# Mutating a nanobody against a Thalassovita CAP domain

The target is a CAP domain-containing protein from Thalassovita: MFNAKRAVILMAFLVSGCFSTDPNKVMPPAKPTPPVAPVDEVSFDKALTKARRAAGVGVLTENKALERSATGHAKDMERKEYLAHVNPAGLNFDKRMLRAGYCIASMAENIAEGPKTEAAVFKMWMDSPAHRKNMLNGKYTQYGLARSGRYWVLDLAGPCVRN

The starting binder is a 117-residue nanobody (VHH): DVQLVESGGGVVQPGGSLRLSCVASGYTNSITAMGWYRQAPGKEREKVAHIYSFGDTDYADSAKGRFTISRDESKNTVYLQMNSLRPEDTAAYYCRARIYDRIPNYWGQGTLVTVSS

Computed backbone of the complex, before any changes:
Amino acid sequence: MFNAKRAVILMAFLVSGCFSTDPNKVMPPAKPTPPVAPVDEVSFDKALTKARRAAGVGVLTENKALERSATGHAKDMERKEYLAHVNPAGLNFDKRMLRAGYCIASMAENIAEGPKTEAAVFKMWMDSPAHRKNMLNGKYTQYGLARSGRYWVLDLAGPCVRN
Amino acid sequence: DVQLVESGGGVVQPGGSLRLSCVASGYTNSITAMGWYRQAPGKEREKVAHIYSFGDTDYADSAKGRFTISRDESKNTVYLQMNSLRPEDTAAYYCRARIYDRIPNYWGQGTLVTVSS
């Protein structure tokens, strides 16, 4: 189980140790040993539900129009090799969600490039304050998640608004 | 403006090795991915290897097992270690960077790799 890199695993959490002046040496705690098996591949939906309940906000439900919007954008980003909310045709997420059949509503979008799994993209967005704010915002009630290759899109929307 | 400067190309015999470097500067948003592409004469540019901000990597099938992409974030530098080089690896090698929430990809001017006896 142990590769050469794990030779330092003998280090328990040395919380009493002094930090250096190097900001890149922010140390995590002193506890083991991780056997890291990918045994808890938690789906994005379950992780999002748990996080929103812990934050005291309503649970999001999947929405097919938002999923279509997210899928289209993830595929476009992969095909055209970019990572942006506004696509090369000049459409932001709100226009894409409306074109996919959602209604006028409060809307937000998270994008990412790199993660291989739903658990990884969930952690990436929760570790980012701006992305976490979107995921835990109580005004949203529905979402769509999609991946194309290494590209991820989360589209979020609240209830429909009528004039 | 974003600038990418490649180095490390050259002429090498089959079976040899080269290490390419690419230094990035001038970016205003985070770099989310960096990578190496190549273009042989008369062919389209193709991906060789990619590295993401969390350290995950991708390789083209032709590069797997022979090439290794790595990054030194303290110097904003990406490397391509190329081993067991073959004549079909002869190409101009380009560094590419992706900037968060920007449409353009940013490219270096390329470094030439020639594998011949």
């Amino acid at each position: 189980m142990f590769n050469a890199k794990r030779a330092v695993i003998l280090m328990a959490f040395l919380v009493s140790g002094c930090f250096s002046t190097d900001p890149n040496k922010v140390m995590p705690p002193a506890k083991p040993t991780p056997p890291v098996a990918p045994v808890d591949e938690v789906s994005f939906d379950k992780a999002l539900t748990k996080a929103r309940r812990a934050a005291g906000v309503g649970v999001l439900t999947e929405n097919k129009a938002l999923e279509r919007s997210a899928t289209g954008h993830a595929k476009d980003m992969e095909r055209k090799e970019y990572l942006a909310h506004v696509n090369p045709a000049g459409l932001n997420f709100d226009k894409r969600m409306l074109r996919a059949g959602y209604c006028i509503a409060s809307m937000a979008e998270n994008i990412a490039e790199g993660p291989k799994t739903e658990a990884a993209v969930f952690k990436m967005w929760m570790d980012s304050p701006a992305h976490r704010k979107n995921m835990l915002n109580g005004k949203y009630t529905q979402y769509g998640l999609a991946r194309s290759g290494r590209y991820w899109v989360l589209d979020l929307a609240g209830p429909c608004v009528r004039n | 403006d974003v600038q990418l400067v490649e180095s490390g190309g050259g002429v090498v015999q089959p079976g040899g090795s080269l290490r390419l470097s690419c230094v990035a500067s001038g970016y205003t948003n985070s770099i989310t991915a960096m990578g190496w592409y190549r273009q042989a004469p008369g062919k389209e540019r193709e991906k060789v290897a990619h590295i993401y901000s969390f350290g995950d990597t991708d390789y083209a099938d032709s590069a797997k097992g022979r090439f290794t992409i790595s990054r030194d974030e303290s110097k904003n530098t990406v490397y391509l270690q190329m081993n067991s080089l073959r004549p079909e690896d002869t190409a101009a090698y380009y560094c590419r960077a992706r900037i968060y929430d920007r449409i353009p990809n940013y490219w270096g001017q390329g470094t030439l790799v020639t594998v011949s006896s």

The site combines a target loop running from Glu81 to Pro88, strand residues Ile111, Glu113 and Tyr151, loop residues Gly114 to Lys116 and Arg150, and helix residues Met124 and His131. The nanobody meets it mainly through its CDR2 and CDR3 loops. Numbering is sequential along each chain and follows no antibody scheme.

All structures and binding effects here come from prediction, so they are presumably reasonable guesses, but none is measured. Every mutation is in the binder, and each design is compared with the parent sequence, the best design up to that point.

## p.Phe54Trp and p.Arg98Tyr

Phe54 in CDR2 rests on target Met124. Arg98 in CDR3 lies along target Glu81 to Leu83, forms a salt bridge with Glu113, and hydrogen-bonds to Tyr151 and the Glu81 backbone. My guess is that enlarging the first to tryptophan and replacing the second with tyrosine greatly weakens binding.

The model finds no reliable placement for the binder. Losing a positive charge between acidic residues is a plausible cause, though the added bulk at 54 may contribute.

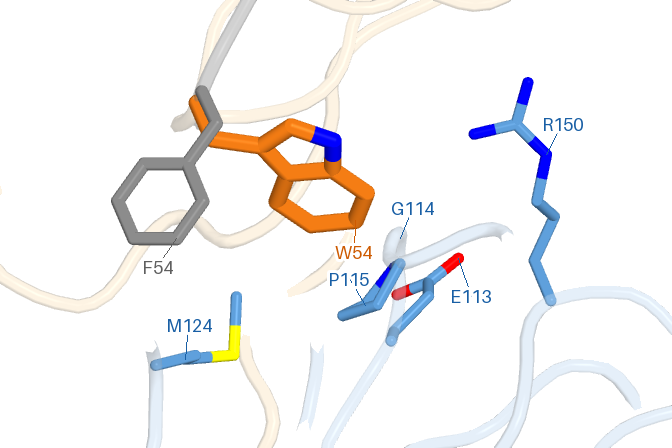
The p.Phe54Trp mutation near target Glu113, Gly114, Pro115, Met124 and Arg150, with the old side chain gray, the new one orange and target residues blue. In every panel, a dashed line is a polar contact in that particular model; the text follows the consensus of the predictions, so the two can differ.

## p.Phe54Ile and p.Asp101Met

Isoleucine replaces the ring against target Met124, and methionine replaces CDR3 Asp101, which hydrogen-bonds to the backbone of target Leu83 and His85. What is modeled here is the pair together, and it appears to impair binding severely.

No dependable complex emerges. Methionine cannot reproduce aspartate's side-chain hydrogen bonding, but either mutation could be responsible.

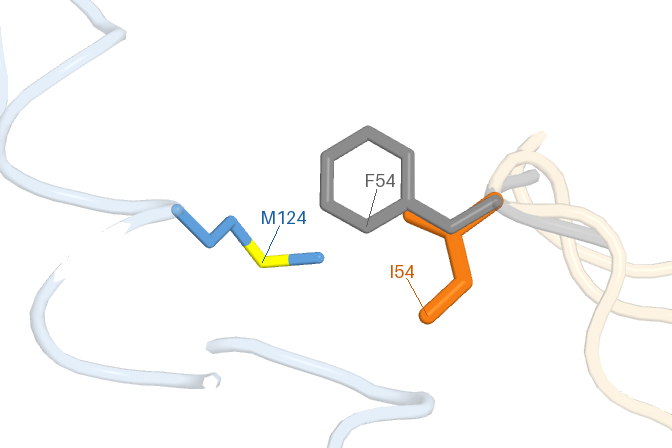
The p.Phe54Ile mutation beside target Met124.

## p.Asn29Ser

Asn29 in CDR1 has no lasting contact with the target. The likely effect of shortening it to serine is that binding gets neither stronger nor weaker.

Serine makes no lasting contact either, which may explain the indifference. The binder shifts, with its Asp58 settling against target Arg150 and its Thr32 leaving Leu83. The parent sequence is retained.

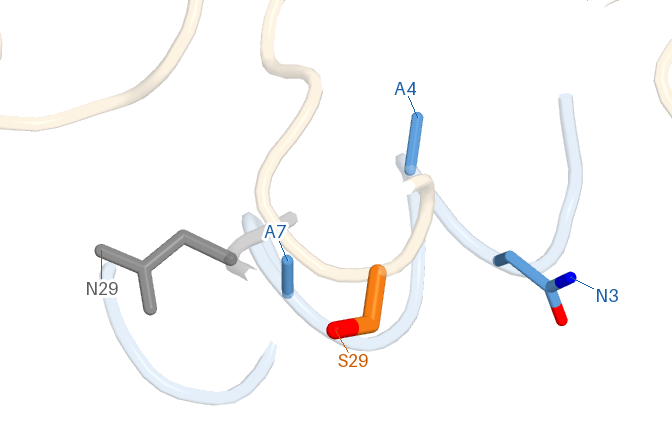
The p.Asn29Ser mutation, drawn with target Asn3, Ala4 and Ala7.

## p.Tyr100Lys

Tyr100 in CDR3 lies against target Leu83 and Ile111 and hydrogen-bonds to His131. My guess is that lysine here weakens binding sharply.

The binder is no longer placed with confidence. A flexible, charged chain is probably a poor substitute for a flat ring on these hydrophobic side chains.

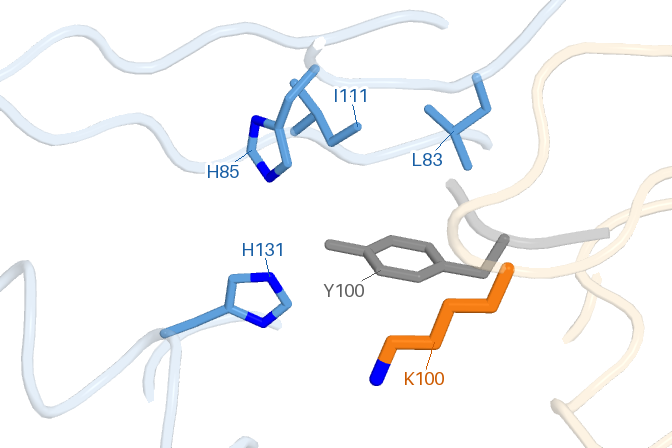
The p.Tyr100Lys mutation among target Leu83, His85, Ile111 and His131.

## p.Tyr100Trp

The same tyrosine, spanning target Leu83, Ile111 and His131, becomes tryptophan. In the model, this larger ring appears to impair binding, though less drastically than lysine.

Tryptophan touches these same residues from a shifted position, but the hydrogen bond to His131 is gone. An aromatic face seems to preserve the packing without replacing the hydroxyl.

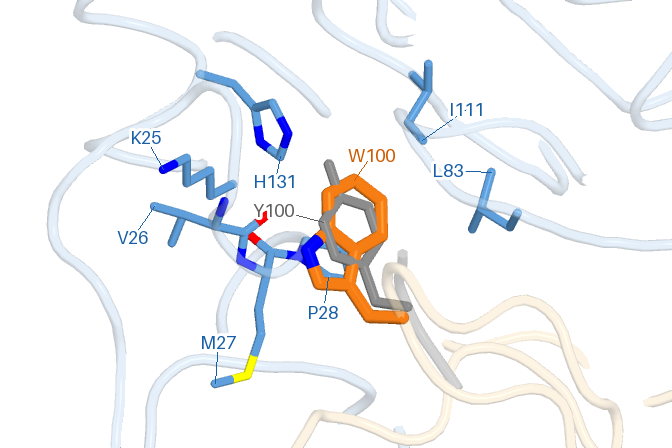
The p.Tyr100Trp mutation with target Leu83, Ile111, His131 and Lys25 to Pro28.

## p.Tyr100Ile

Isoleucine now replaces the ring that covers target Leu83 and Ile111 and bonds to His131. The likely effect is that binding gets much weaker.

The prediction settles on no convincing complex. Hydrophobicity alone seems insufficient, since isoleucine lacks tyrosine's reach, flat face and polar tip.

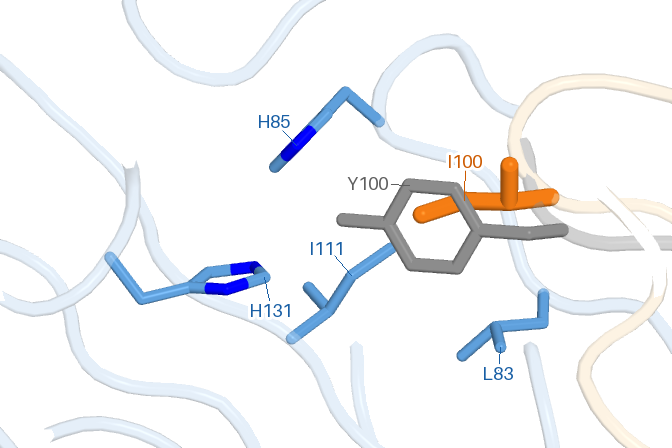
The p.Tyr100Ile mutation among target Leu83, His85, Ile111 and His131.

## p.Phe54Asn

Phe54, resting on target Met124, becomes a small, polar asparagine. My guess is that this strengthens binding greatly.

Asn54 still touches Met124, and the binder shifts. The contacts do not explain the gain, though a smaller, polar residue may let CDR2 seat more comfortably. This design becomes the parent sequence.

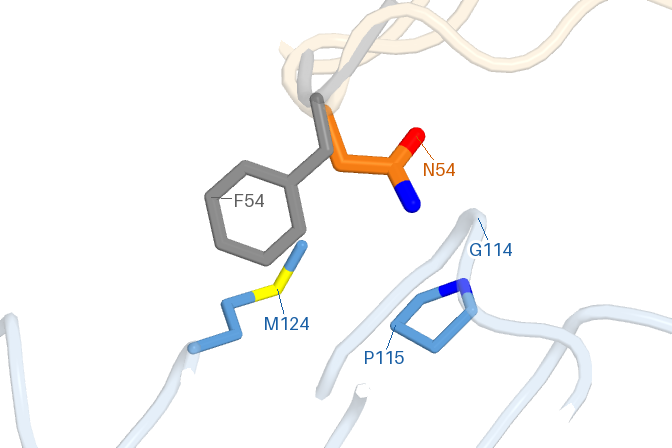
The p.Phe54Asn mutation beside target Gly114, Pro115 and Met124.

## p.Thr32Val

In the new parent sequence, CDR1 Thr32 touches target Leu83 and hydrogen-bonds to Glu113. What is modeled is a swap to valine, similar in shape but without a hydroxyl, and it appears to impair binding severely.

Valine keeps the Leu83 contact and loses the hydrogen bond. The shifted binder gains bonds from Tyr37 and Arg96 to target Glu81, and its Ile103 meets Ala84. These apparently cannot compensate for placing a methyl group where a carboxylate had a polar partner.

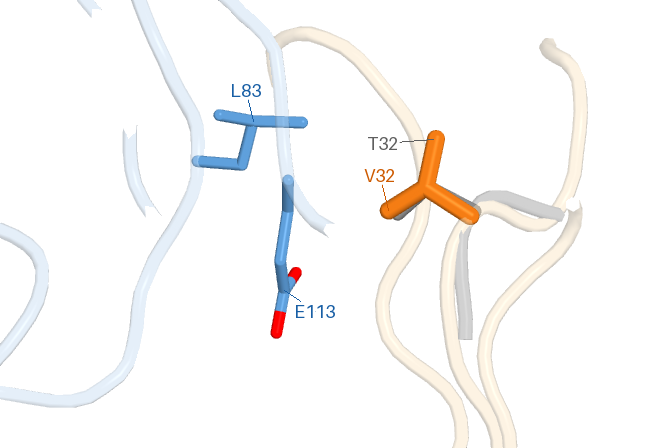
The p.Thr32Val mutation beside target Leu83 and Glu113.

## p.Ala33Met and p.Ile103Val

Ala33 in CDR1 only grazes target Glu113, while Ile103 in CDR3 lies against target Tyr82, Asn87 and Pro88. The likely effect of lengthening the first to methionine and trimming the second to valine is that binding gets stronger.

Met33 still only brushes Glu113, Val103 retains just Tyr82, and binder Arg98 leaves target Leu83. These contacts offer no clear explanation, and neither mutation can be credited alone. Both join Asn54 in the parent sequence.

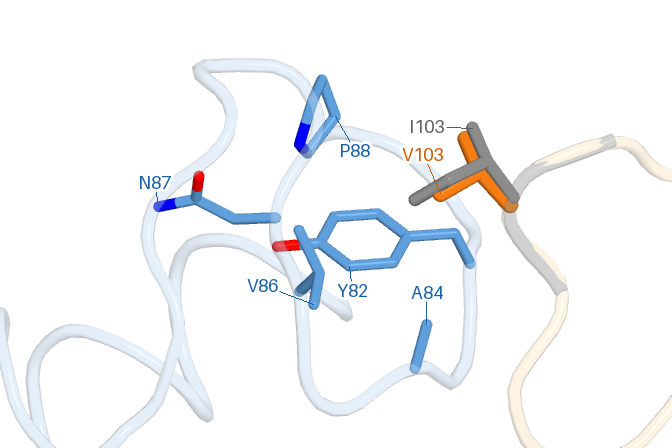
The p.Ile103Val mutation near target Tyr82, Ala84, Val86, Asn87 and Pro88.

## p.Tyr52Leu and p.Asp101Val

Tyr52 in CDR2 covers target Glu113, Gly114 and Arg150, and Asp101 bonds to the backbone of target Leu83 and His85. My guess is that leucine and valine at these positions weaken binding greatly.

No trustworthy binding position is found. The pair removes both a broad ring and a hydrogen-bonding side chain, and either loss could matter.

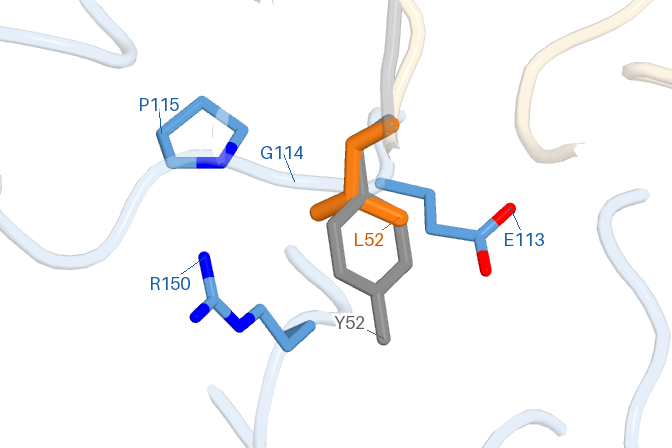
The p.Tyr52Leu mutation near target Glu113, Gly114, Pro115 and Arg150.

## p.Asp101Ser

Serine alone replaces the aspartate that meets the backbone of target Leu83 and His85. As modeled, it appears to impair binding heavily.

Ser101 keeps the main-chain bond to Leu83 but loses His85. The binder moves, its Tyr100 leaving target His131 and its Arg102 releasing Leu83, although Arg98 gains a salt bridge to Glu81. The aspartate probably anchors this stretch of CDR3 in a way that serine cannot.

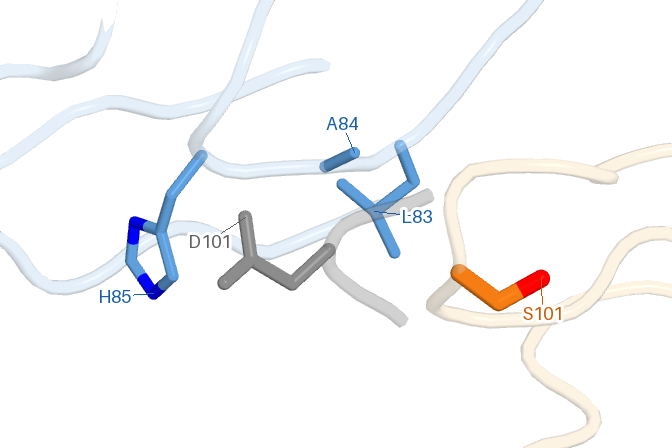
The p.Asp101Ser mutation beside target Leu83, Ala84 and His85.

## p.Asp58Gly and p.Arg98Gln

CDR2 Asp58 forms a salt bridge with target Arg150, and Arg98 forms one with target Glu113. The likely effect of neutralizing both, with glycine and glutamine, is that binding gets far weaker.

Gly58 makes no stable contact. Gln98 still touches target Tyr82 and bonds to Tyr151 and the Glu81 backbone, but loses Glu113. The binder slides, gaining links from Tyr37, Lys47 and Arg96 to Glu81, while Thr32 disengages and Tyr52 leaves Gly114. Charge pairing probably helps position the binder, though the separate contributions are unknown.

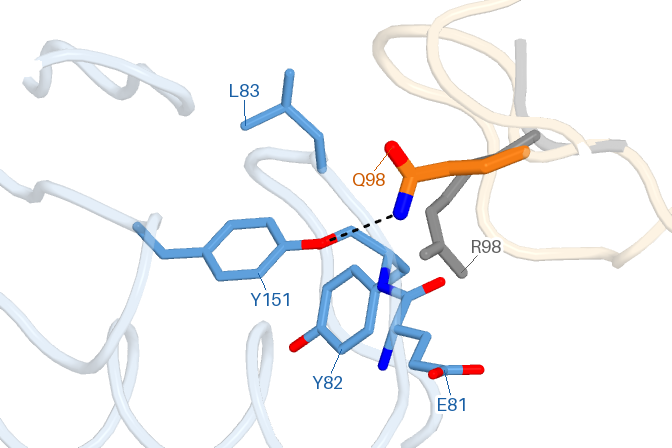
The p.Arg98Gln mutation near target Glu81, Tyr82, Leu83 and Tyr151.

## p.Met33Asn and p.Asn54Leu

Met33 skims target Glu113, and Asn54 in this parent sequence touches target Gly114 and Met124. My guess is that asparagine at 33 with leucine at 54 weakens binding substantially.

In the shifted complex, Asn33 gains a hydrogen bond to Glu113, while Leu54 keeps only Met124. The result fits a preference for a small polar residue at 54, but the mutation at 33 may also be costly despite its new bond.

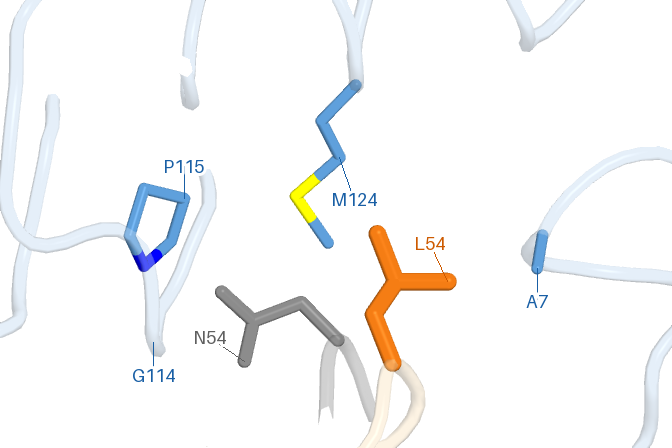
The p.Asn54Leu mutation with target Ala7, Gly114, Pro115 and Met124.

## p.Thr32Val and p.Asn54Phe

Thr32 touches target Leu83 and bonds to Glu113, and Asn54 contacts target Gly114 and Met124. What is modeled is valine at 32 with phenylalanine restored at 54, and it appears to impair binding severely.

The Glu113 hydrogen bond and the Gly114 contact disappear, and binder Arg98 no longer lies against target Glu81 as the complex shifts. Each residue was disfavored in an earlier single comparison, so both probably contribute.

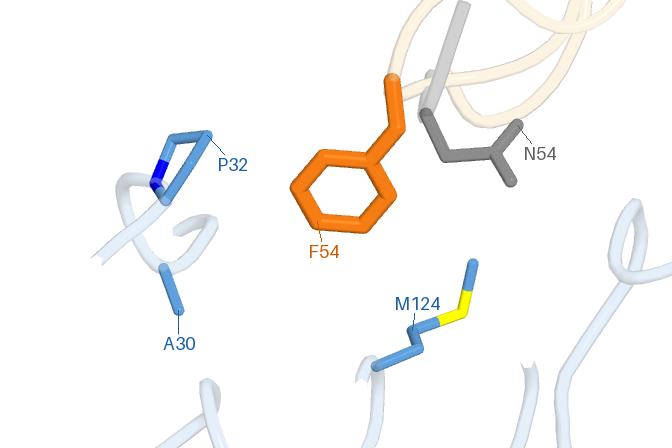
The p.Asn54Phe mutation with target Ala30, Pro32 and Met124.

## p.Tyr52Phe and p.Arg96Ile

Tyr52 covers target Glu113, Gly114 and Arg150, and CDR3 Arg96 forms a salt bridge with target Glu81. The likely effect of phenylalanine and isoleucine here is that binding gets much weaker.

Phe52 preserves the ring's contacts, but Ile96 has no lasting partner. In the repositioned binder, Tyr37 bonds to target Glu81, Arg98 trades packing on Glu81 for Leu83, and Arg102 loses its backbone bond. The missing salt bridge is the more obvious suspect, although the lost hydroxyl cannot be excluded.

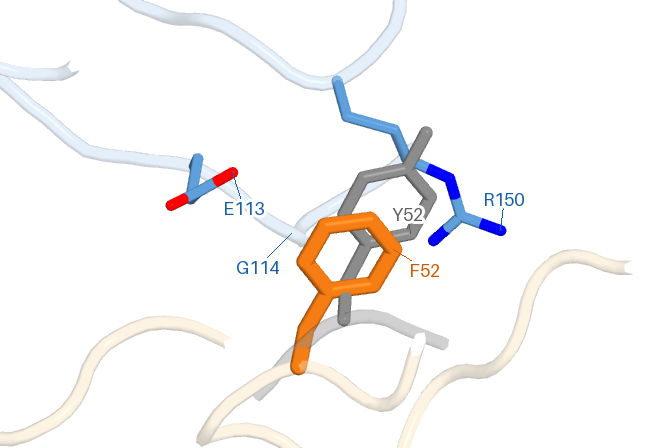
The p.Tyr52Phe mutation beside target Glu113, Gly114 and Arg150.

## p.Met33Tyr and p.Tyr100Leu

Met33 lightly touches target Glu113, while Tyr100 rests on target Leu83, Ile111 and His131 and bonds to the histidine. My guess is that tyrosine at 33 with leucine at 100 weakens binding greatly.

The model cannot place this binder reliably. That agrees with the other nonaromatic replacements at 100, though a bulky ring at 33 may also interfere.

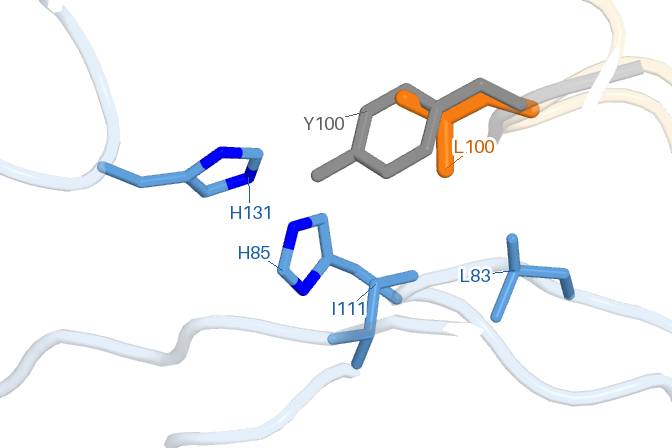
The p.Tyr100Leu mutation among target Leu83, His85, Ile111 and His131.

## What the target asks of a binder

The best design overall carries p.Ala33Met, p.Phe54Asn and p.Ile103Val: DVQLVESGGGVVQPGGSLRLSCVASGYTNSITMMGWYRQAPGKEREKVAHIYSNGDTDYADSAKGRFTISRDESKNTVYLQMNSLRPEDTAAYYCRARIYDRVPNYWGQGTLVTVSS

Its interface is modeled with confidence, and it is predicted to bind far better than the starting nanobody.

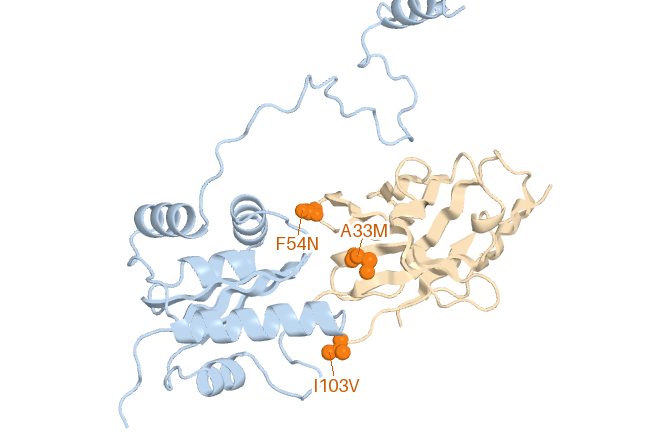
The final complex, with the target pale blue, the binder pale orange and the side chains that differ from the start as orange spheres.

The predictions favor tyrosine at binder position 100, packing on target Leu83 and Ile111 and bonding to His131. They favor aspartate at 101, where CDR3 pairs with the backbone of the target loop, and threonine at 32, whose hydroxyl can meet target Glu113. At 54, beside target Gly114 and Met124, small polar asparagine is preferred to phenylalanine. Met33 and Val103 are supported only as a pair.

The modeled interface also matches charges: binder Arg96 and Arg98 face target Glu81 and Glu113, while binder Asp56 and Asp58 face target Arg150, with the ring of binder Tyr52 alongside. The case for keeping these is less direct, since Asp56 is never mutated and the others change only in pairs.

The predictions argue against removing these charges, dropping the hydrogen-bonding groups at 32, 100 and 101, or placing a large hydrophobic side chain at 54. New contacts around target Glu81 do not appear to make up for such losses.